# A helical minibinder for a Chitinophagaceae receiver domain

A phenylalanine stands out from one helix of the target, with an acidic patch on one side and a run of leucine and methionine side chains on the other. The target is a response regulator receiver domain-containing protein from Chitinophagaceae, possibly just one domain of it. The binder is a 69-residue minibinder that meets this surface with two helices.

Target sequence: MRSGPWHILLIDDDDVTNFLSREMLRLSVPDAVVVAMQNGREALDFLQNGLRGQDTLPDIILLDINMPVMDGWDFLEGFDKLKSSADPQILDAISIFMFTSSVYYEDMNKAKSFPSVRNIFSKPLDENRISEILESSSR

Starting binder: MRRRRRMSEEEFFEELDLIIEKIERLIEKAENTDNPEDFEKYRDRILTYLGQFAILFYVYRERRKEEEQ

Predicted starting complex, target first:
């Protein structure tokens, strides 16, 4: 059972998507703490700082697949390396949900190789999806 | 005095214009590609932005309800 506000990290390079996702989260989970990063490298640096106690680690990551520089799959590989080099219990609590314009079977299969990924959804983020994410992340 | 974060009518139309511009650029890319996989990606992104109109209208309407309270 969790206490305190949800900490949600958005990783998406699209400004419209980030704006609308923040607004949907504000409406659905008004006490959530939301941080947005525009690429996978920024997001990995943020997590590294969190492991050093310099930033608060998220409970939930909403991860876009298609990003420049470091795509969602590259981010997941980096995330798994952080888990291997840190206390796994700290990062094991983070639930990752991937987002894409269309969910293809090959994406679903590839996501299975990343244990931290709880599900993959089509964009955009809406109220029903937020409920599903929170229920899936509750313990 | 606590200020509510509201979407003004001006912000709503600015976001609407951005969505339209993104769709227009994607239509151009779809018309100019010979690669079927790229065409499908552009189509899917267009459909996503079309769905985002619904989200934008929903957010705007909910922000206006907060304003009235």
């Amino acid at each position: 059972m969790r206490s305190g506000p949800w900490h949600i990290l958005l990783i998406d390079d699209d400004d419209v998507t980030n704006f609308l996702s923040r607004e949907m989260l504000r409406l659905s989970v008004p006490d959530a703490v939301v941080v947005a990063m525009q690429n996978g490298r920024e997001a990995l640096d943020f997590l590294q700082n969190g492991l050093r106690g310099q930033d608060t680690l998220p409970d939930i990551i909403l991860l876009d697949i298609n990003m420049p520089v470091m795509d969602g799959w590259d981010f997941l590989e980096g995330f798994d390396k952080l888990k291997s080099s840190a206390d796994p219990q700290i990062l094991d609590a983070i639930s990752i949900f991937m987002f894409t314009s269309s969910v293809y079977y090959e994406d679903m299969n590839k996501a299975k190789s990343f244990p931290s990924v709880r599900n993959i959804f089509s964009k955009p983020l809406d109220e029903n999806r937020i409920s599903e994410i929170l229920e899936s992340s509750s313990r | 005095m606590r200020r509510r974060r509201r979407m003004s009518e001006e912000e709503f139309f600015e976001e609407l214009d951005l969505i339209i511009e993104k769709i227009e650029r994607l239509i151009e890319k779809a018309e100019n590609t010979d690669n079927p996989e790229d065409f499908e990606k552009y189509r899917d992104r267009i459909l996503t932005y079309l769905g985002q109109f619904a989200i934008l209208f929903y957010v705007y309407r909910e922000r206006r309800k907060e304003e009235e309270q």

All structures and binding effects here are computed, and however reasonable they look, none has been measured. Each mutant is compared with its parent, the best design up to that point. Substitutions are always in the binder.

## Thr48Trp/Glu66Tyr

In helix 2, Thr48 rests against target Lys123, and Glu66 forms a salt bridge with target Arg26. The pair of substitutions is predicted to diminish binding, so the parent stays. Trp48 still touches Lys123, while Tyr66 moves to target Leu27. Binder Asp44 and Gln52 lose their hydrogen bonds to the target, perhaps because the bulky indole between them shifts the helix.

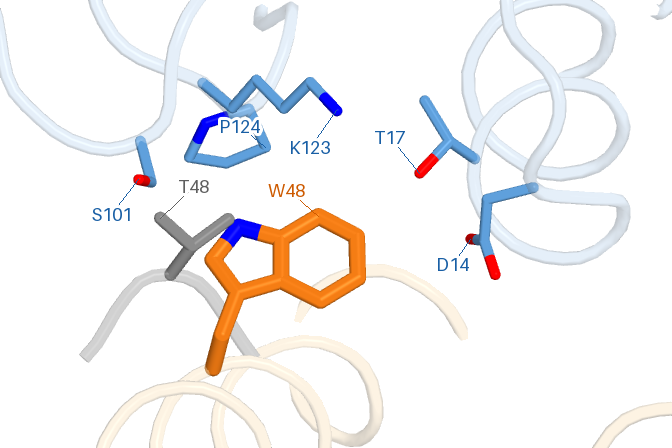
Thr48Trp near target Ser101, Lys123 and Pro124, with the old side chain gray, the new one orange and target residues blue. Only one of the repeated predictions is pictured each time, with dashes for its possible hydrogen bonds; the description keeps to bonds found in a majority of the models.

## Glu11Thr

Glu11, in helix 1, has no lasting contact with the target. Threonine here is predicted to boost binding, and this mutant becomes the parent. Thr11 reaches target Phe19, whose ring probably suits a compact, partly nonpolar neighbor better than a carboxylate.

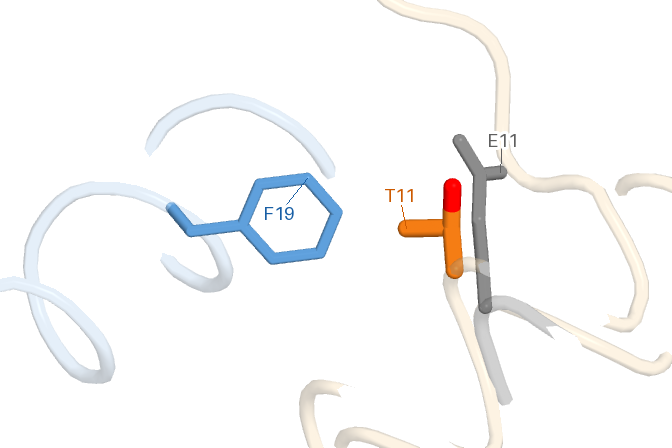
Glu11Thr beside target Phe19.

## Tyr58Trp

Tyr58, in helix 2, lies against target Met24 and hydrogen-bonds to target Glu127. Tryptophan is expected to diminish binding and is dropped. It keeps Met24 and adds target Leu27, but the hydrogen bond disappears, suggesting that extra surface cannot make up for the hydroxyl.

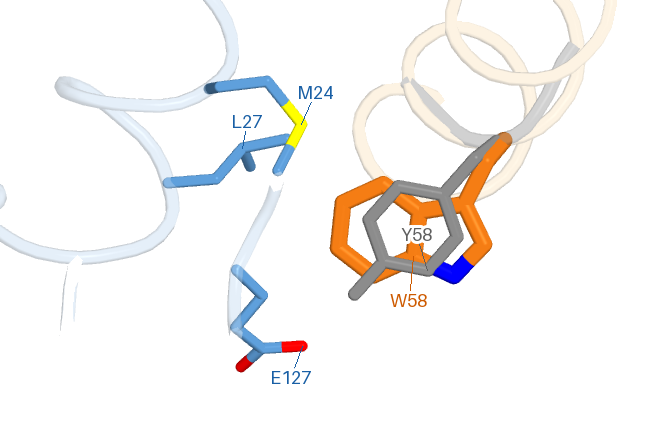
Tyr58Trp with target Met24, Leu27 and Glu127.

## Tyr49Phe/Glu66Leu

Tyr49, in helix 2, touches and hydrogen-bonds to target Asp14, while Glu66 pairs with target Arg26. Predicted binding is essentially unchanged, and the parent is retained. Phe49 still touches Asp14, and Leu66 only grazes target Leu27. Both polar links seem dispensable, unless small packing gains elsewhere mask their loss.

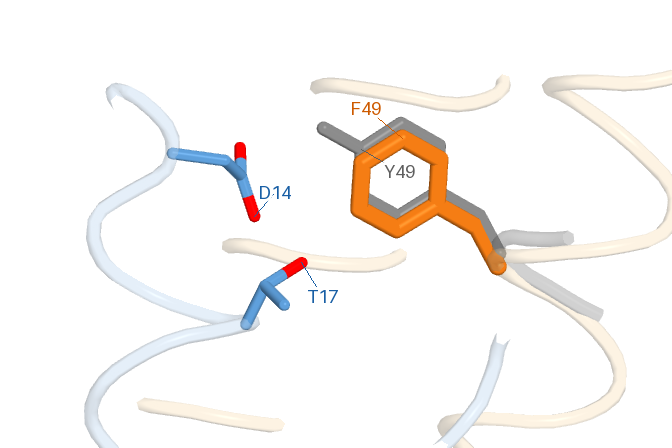
Tyr49Phe near target Asp14 and Thr17.

## Gln52Arg/Ile55Val

Midway along helix 2, Gln52 hydrogen-bonds to target Thr17 and touches Leu20. Ile55 sits among target Leu20, Met24, Pro124 and Asp126. This mutant is predicted to diminish binding sharply and is discarded. Arg52 keeps the hydrogen bond but brings its positive charge close to target Lys123, and the shorter Val55 no longer reaches Asp126. Repulsion and looser packing may both contribute.

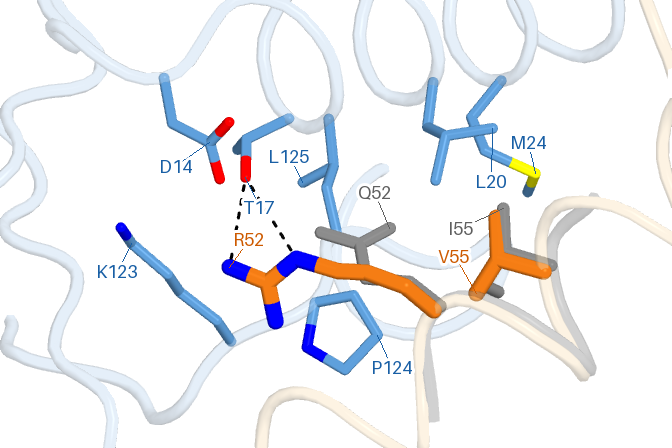
Gln52Arg/Ile55Val among target Thr17, Leu20, Met24, Lys123 and Pro124.

## Leu56Met/Glu66His

Leu56, in helix 2, contacts target Leu20, and Glu66 has its salt bridge to target Arg26. Together the substitutions are predicted to diminish binding, leaving the parent in place. Met56 spans target Phe19 and Leu20, while His66 just brushes Leu27. Since the salt bridge was lost earlier without evident cost, the flexible methionine is a suspect, though it is not tested alone.

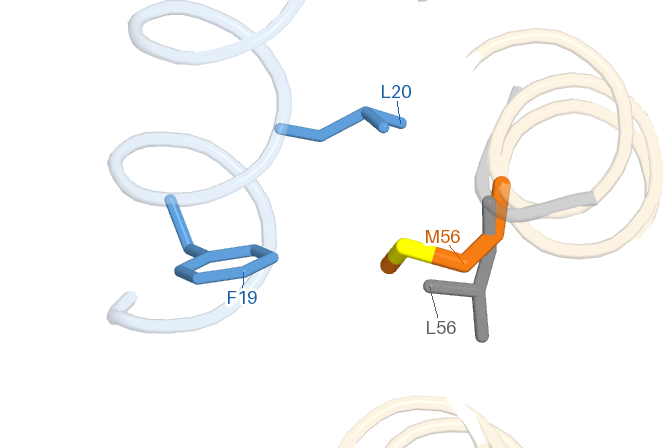
Leu56Met next to target Phe19 and Leu20.

## Leu18Lys

Leu18, in helix 1, leans on target Val16. Lysine makes little difference to computed binding and is not adopted here. It keeps that contact and adds a salt bridge with target Asp15, whose benefit may be offset by the cost of stripping water from the charges.

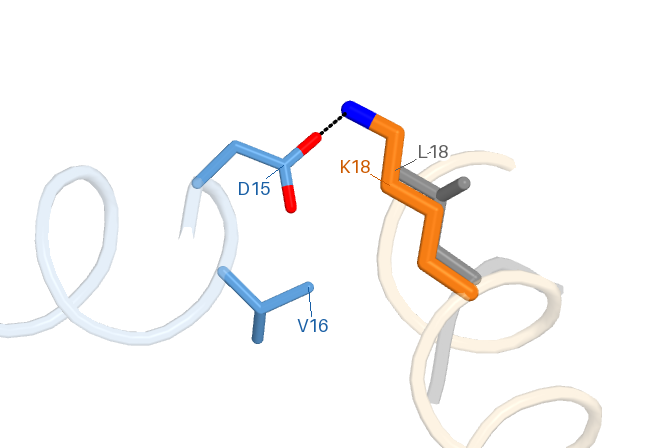
Leu18Lys with target Asp15 and Val16.

## Arg4His/Leu56Pro/Glu66Pro

Arg4, in the N-terminal loop, has no persistent partner. Leu56 touches target Leu20, and Glu66 pairs with target Arg26. The triple mutant is predicted to diminish binding severely and is abandoned. No reliable bound arrangement emerges. Proline cannot donate a backbone hydrogen bond, so two of them probably disrupt helix 2.

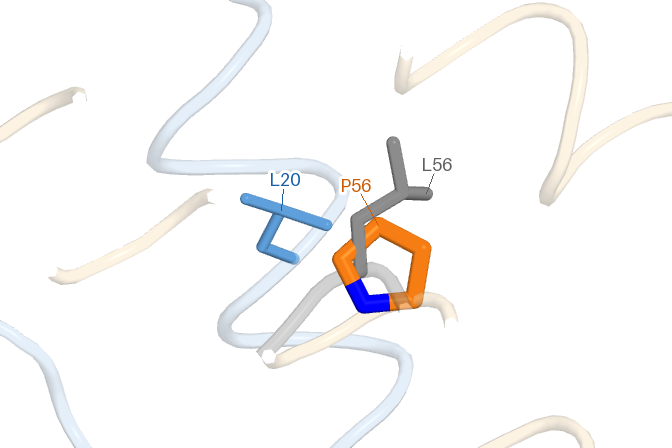
Leu56Pro near target Leu20.

## Ile19Glu

Binder Ile19, in helix 1, sits against target Val16. Glutamate is predicted to diminish binding greatly, so isoleucine stays. Glu19 still touches Val16 but lies near target Asp14, and binder Thr11 and Glu15 lose contact with target Phe19. Like charges probably push helix 1 out of position.

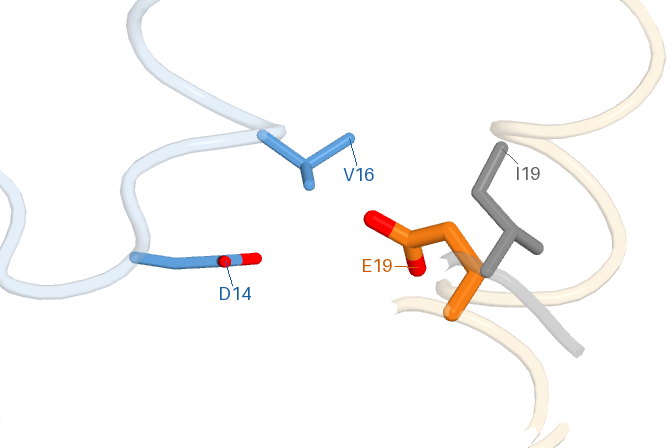
Ile19Glu beside target Asp14 and Val16.

## Gln52Tyr/Val59Ile

Gln52 hydrogen-bonds to target Thr17 and touches Leu20. Val59, two turns along helix 2, meets target Glu23, Met24 and Leu27. The prediction is that these substitutions boost binding, and both are carried forward. Tyr52 preserves the hydrogen bond while covering target Val16, Thr17, Leu20 and Pro124, and Ile59 adds Leu20 to its contacts. Fuller burial of this nonpolar patch is the likely reason, with the credit undivided.

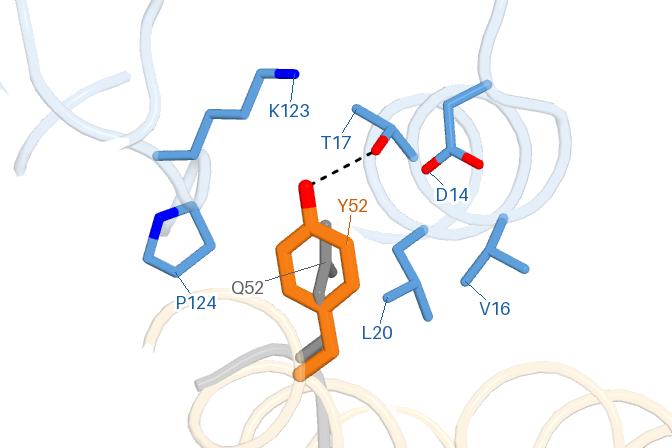
Gln52Tyr among target Val16, Thr17, Leu20 and Pro124.

## Arg5His

Arg5, in the N-terminal loop, only skims target Arg26. Histidine leaves predicted binding about level, and the parent stands. His5 finds no stable partner, but there was little contact to lose.

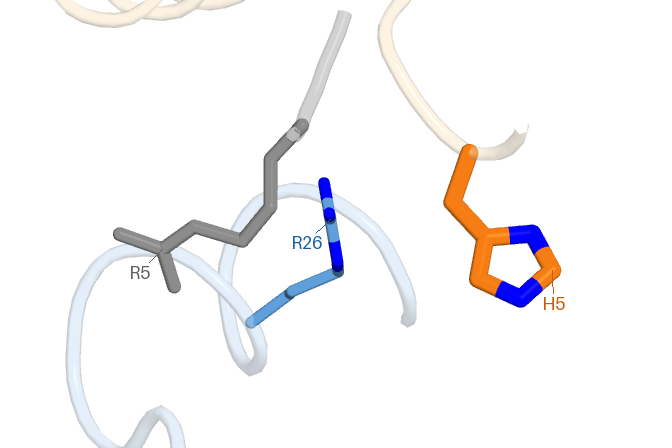
Arg5His near target Arg26, with the old binder laid onto the new pose.

## Glu15Met/Tyr52Leu/Ile55Met

Glu15, in helix 1, touches target Phe19. Tyr52 covers the patch around its hydrogen bond to target Thr17, and Ile55 meets target Leu20, Met24 and Pro124. The combination is expected to diminish binding and is set aside. Both methionines keep the existing contacts, whereas Leu52 retains only Leu20. Losing the tyrosine's reach and hydroxyl is the most plausible cause.

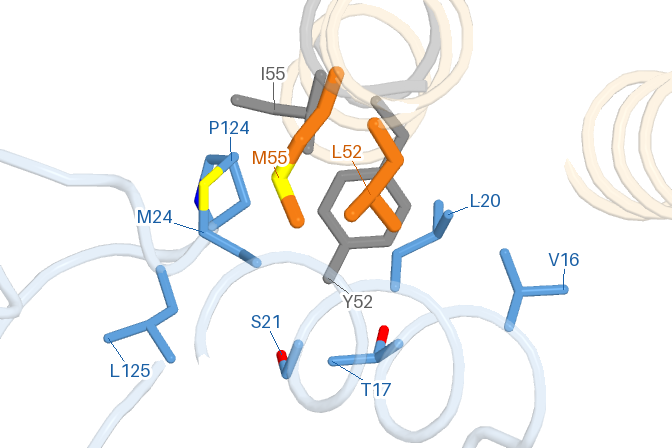
Tyr52Leu/Ile55Met with target Val16, Thr17, Leu20, Met24 and Pro124.

## Glu15Lys/Lys22Arg

Glu15 contacts target Phe19. Lys22, also in helix 1, forms salt bridges with target Asp14 and Asp15 and touches Val16. Modelled binding hardly moves, so neither substitution is kept. Lys15 still meets Phe19, and binder Arg22 holds both salt bridges but leaves Val16. Either basic side chain appears to suit the acidic patch.

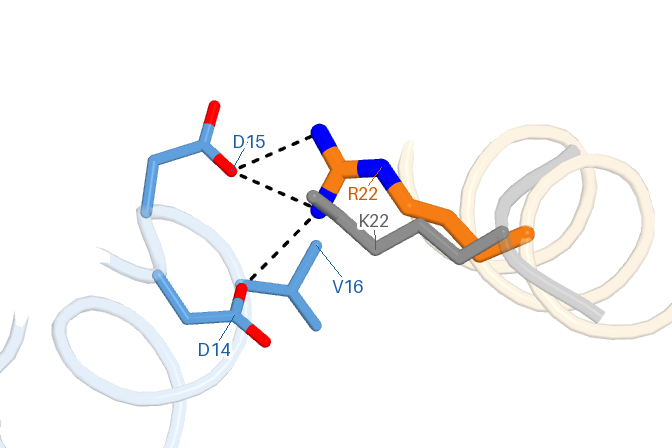
Lys22Arg facing target Asp14, Asp15 and Val16.

## Glu15Leu/Leu56Val

Glu15 lies on target Phe19, and Leu56 on target Leu20. This pair is predicted to diminish binding, and the parent continues. Leu15 touches both target residues and Val56 keeps Leu20, but binder Leu18 and Ile19 lose target Val16. Helix 1 may be displaced, or valine, shorter and less suited to helices, may fit poorly.

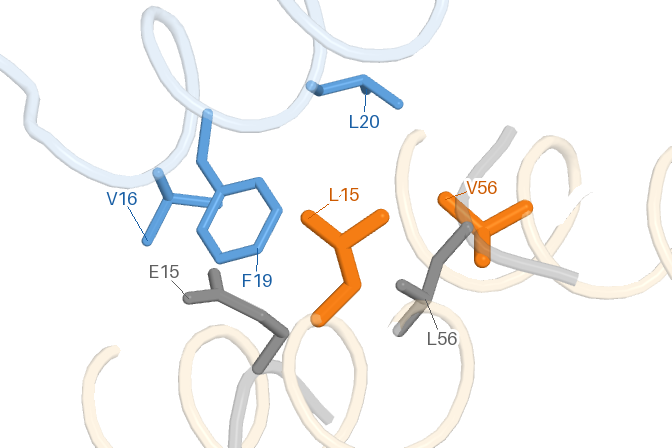
Glu15Leu/Leu56Val with target Val16, Phe19 and Leu20.

## Glu15Ile/Leu18Lys/Arg63Tyr

Glu15 touches target Phe19, and Leu18 target Val16. Arg63, late in helix 2, forms a salt bridge with target Glu23 but sits near the like-charged Arg26. The three together are predicted to boost binding and define the new parent. Ile15 keeps Phe19, and Lys18 adds a salt bridge to target Asp15. Tyr63 hydrogen-bonds to Glu23 and lies against it and target Leu27. Leu18Lys alone was neutral, so relieved repulsion at 63 or a more nonpolar partner for Phe19 may explain the gain.

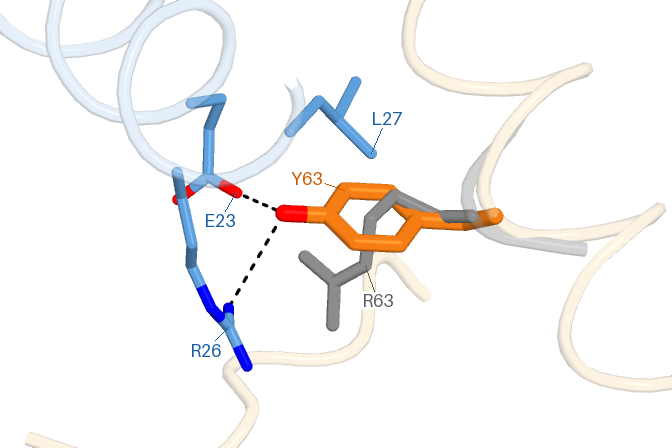
Arg63Tyr among target Glu23, Arg26 and Leu27.

## Arg5His in the Tyr63 background

In this parent, Arg5 has a backbone hydrogen bond with target Arg26. Histidine is predicted to leave binding much as it is and is not retained. His5 touches and hydrogen-bonds to target Glu23 and Arg26, while binder Tyr63 stops packing against Glu23. The contacts may simply trade off.

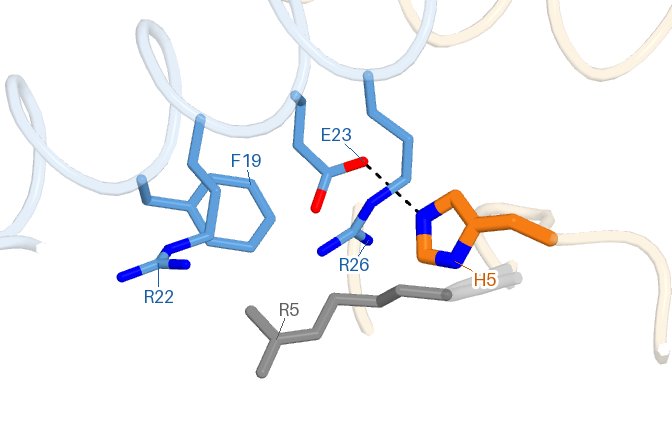
Arg5His near target Phe19, Arg22, Glu23 and Arg26.

## Arg45Gln

Arg45, in helix 2, makes only glancing contact with target Ser101. No clear change in binding is predicted for glutamine, so arginine remains. Gln45 is just as peripheral. Binder Lys22 loses both salt bridges and its contact with target Val16, and the contacts do not explain why this costs so little.

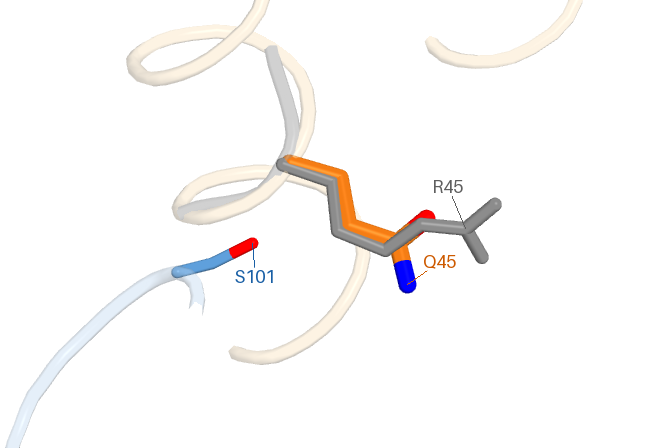
Arg45Gln beside target Ser101.

## The resulting design

The best design carries Glu11Thr/Glu15Ile/Leu18Lys/Gln52Tyr/Val59Ile/Arg63Tyr. These substitutions are predicted to boost binding greatly over the start, and the interface is modelled with confidence.

Final binder: MRRRRRMSEETFFEILDKIIEKIERLIEKAENTDNPEDFEKYRDRILTYLGYFAILFYIYREYRKEEEQ

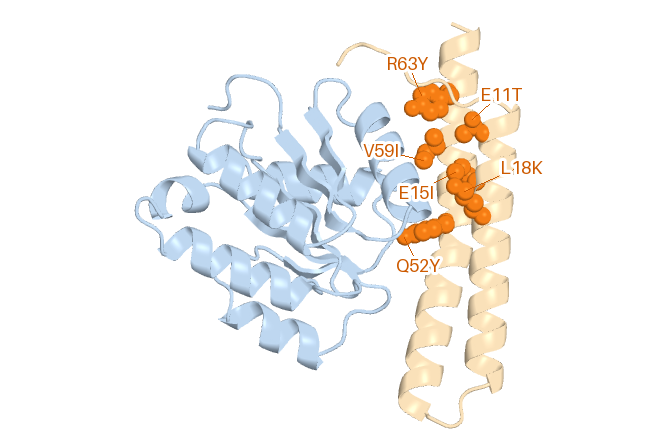
The final complex, with the target pale blue, the binder pale orange and side chains that differ from the start as orange spheres.

## What this target wants from a binder

The predictions favor an intact helix 2 covering target Leu20, Met24, Leu27 and Pro124. The preferred set is Tyr52, which also hydrogen-bonds to target Thr17, with aliphatic Ile55, Leu56 and Ile59. Tyrosines at 58 and 63 combine packing with hydrogen bonds to target Glu127 and Glu23, respectively.

On helix 1, the models favor uncharged Thr11 and Ile15 against target Phe19, and nonpolar Ile19 on target Val16. Basic residues at 18 and 22 suit target Asp14 and Asp15, although their salt bridges show little individual benefit. Binder positions 5 and 45 tolerate the substitutions tried.

The predictions argue against an acid at binder position 19 and tryptophan at 58. Judging from combined mutants, they also disfavor prolines in helix 2, arginine or leucine at 52, tryptophan at 48, and replacing Ile55 or Leu56 with valine or methionine.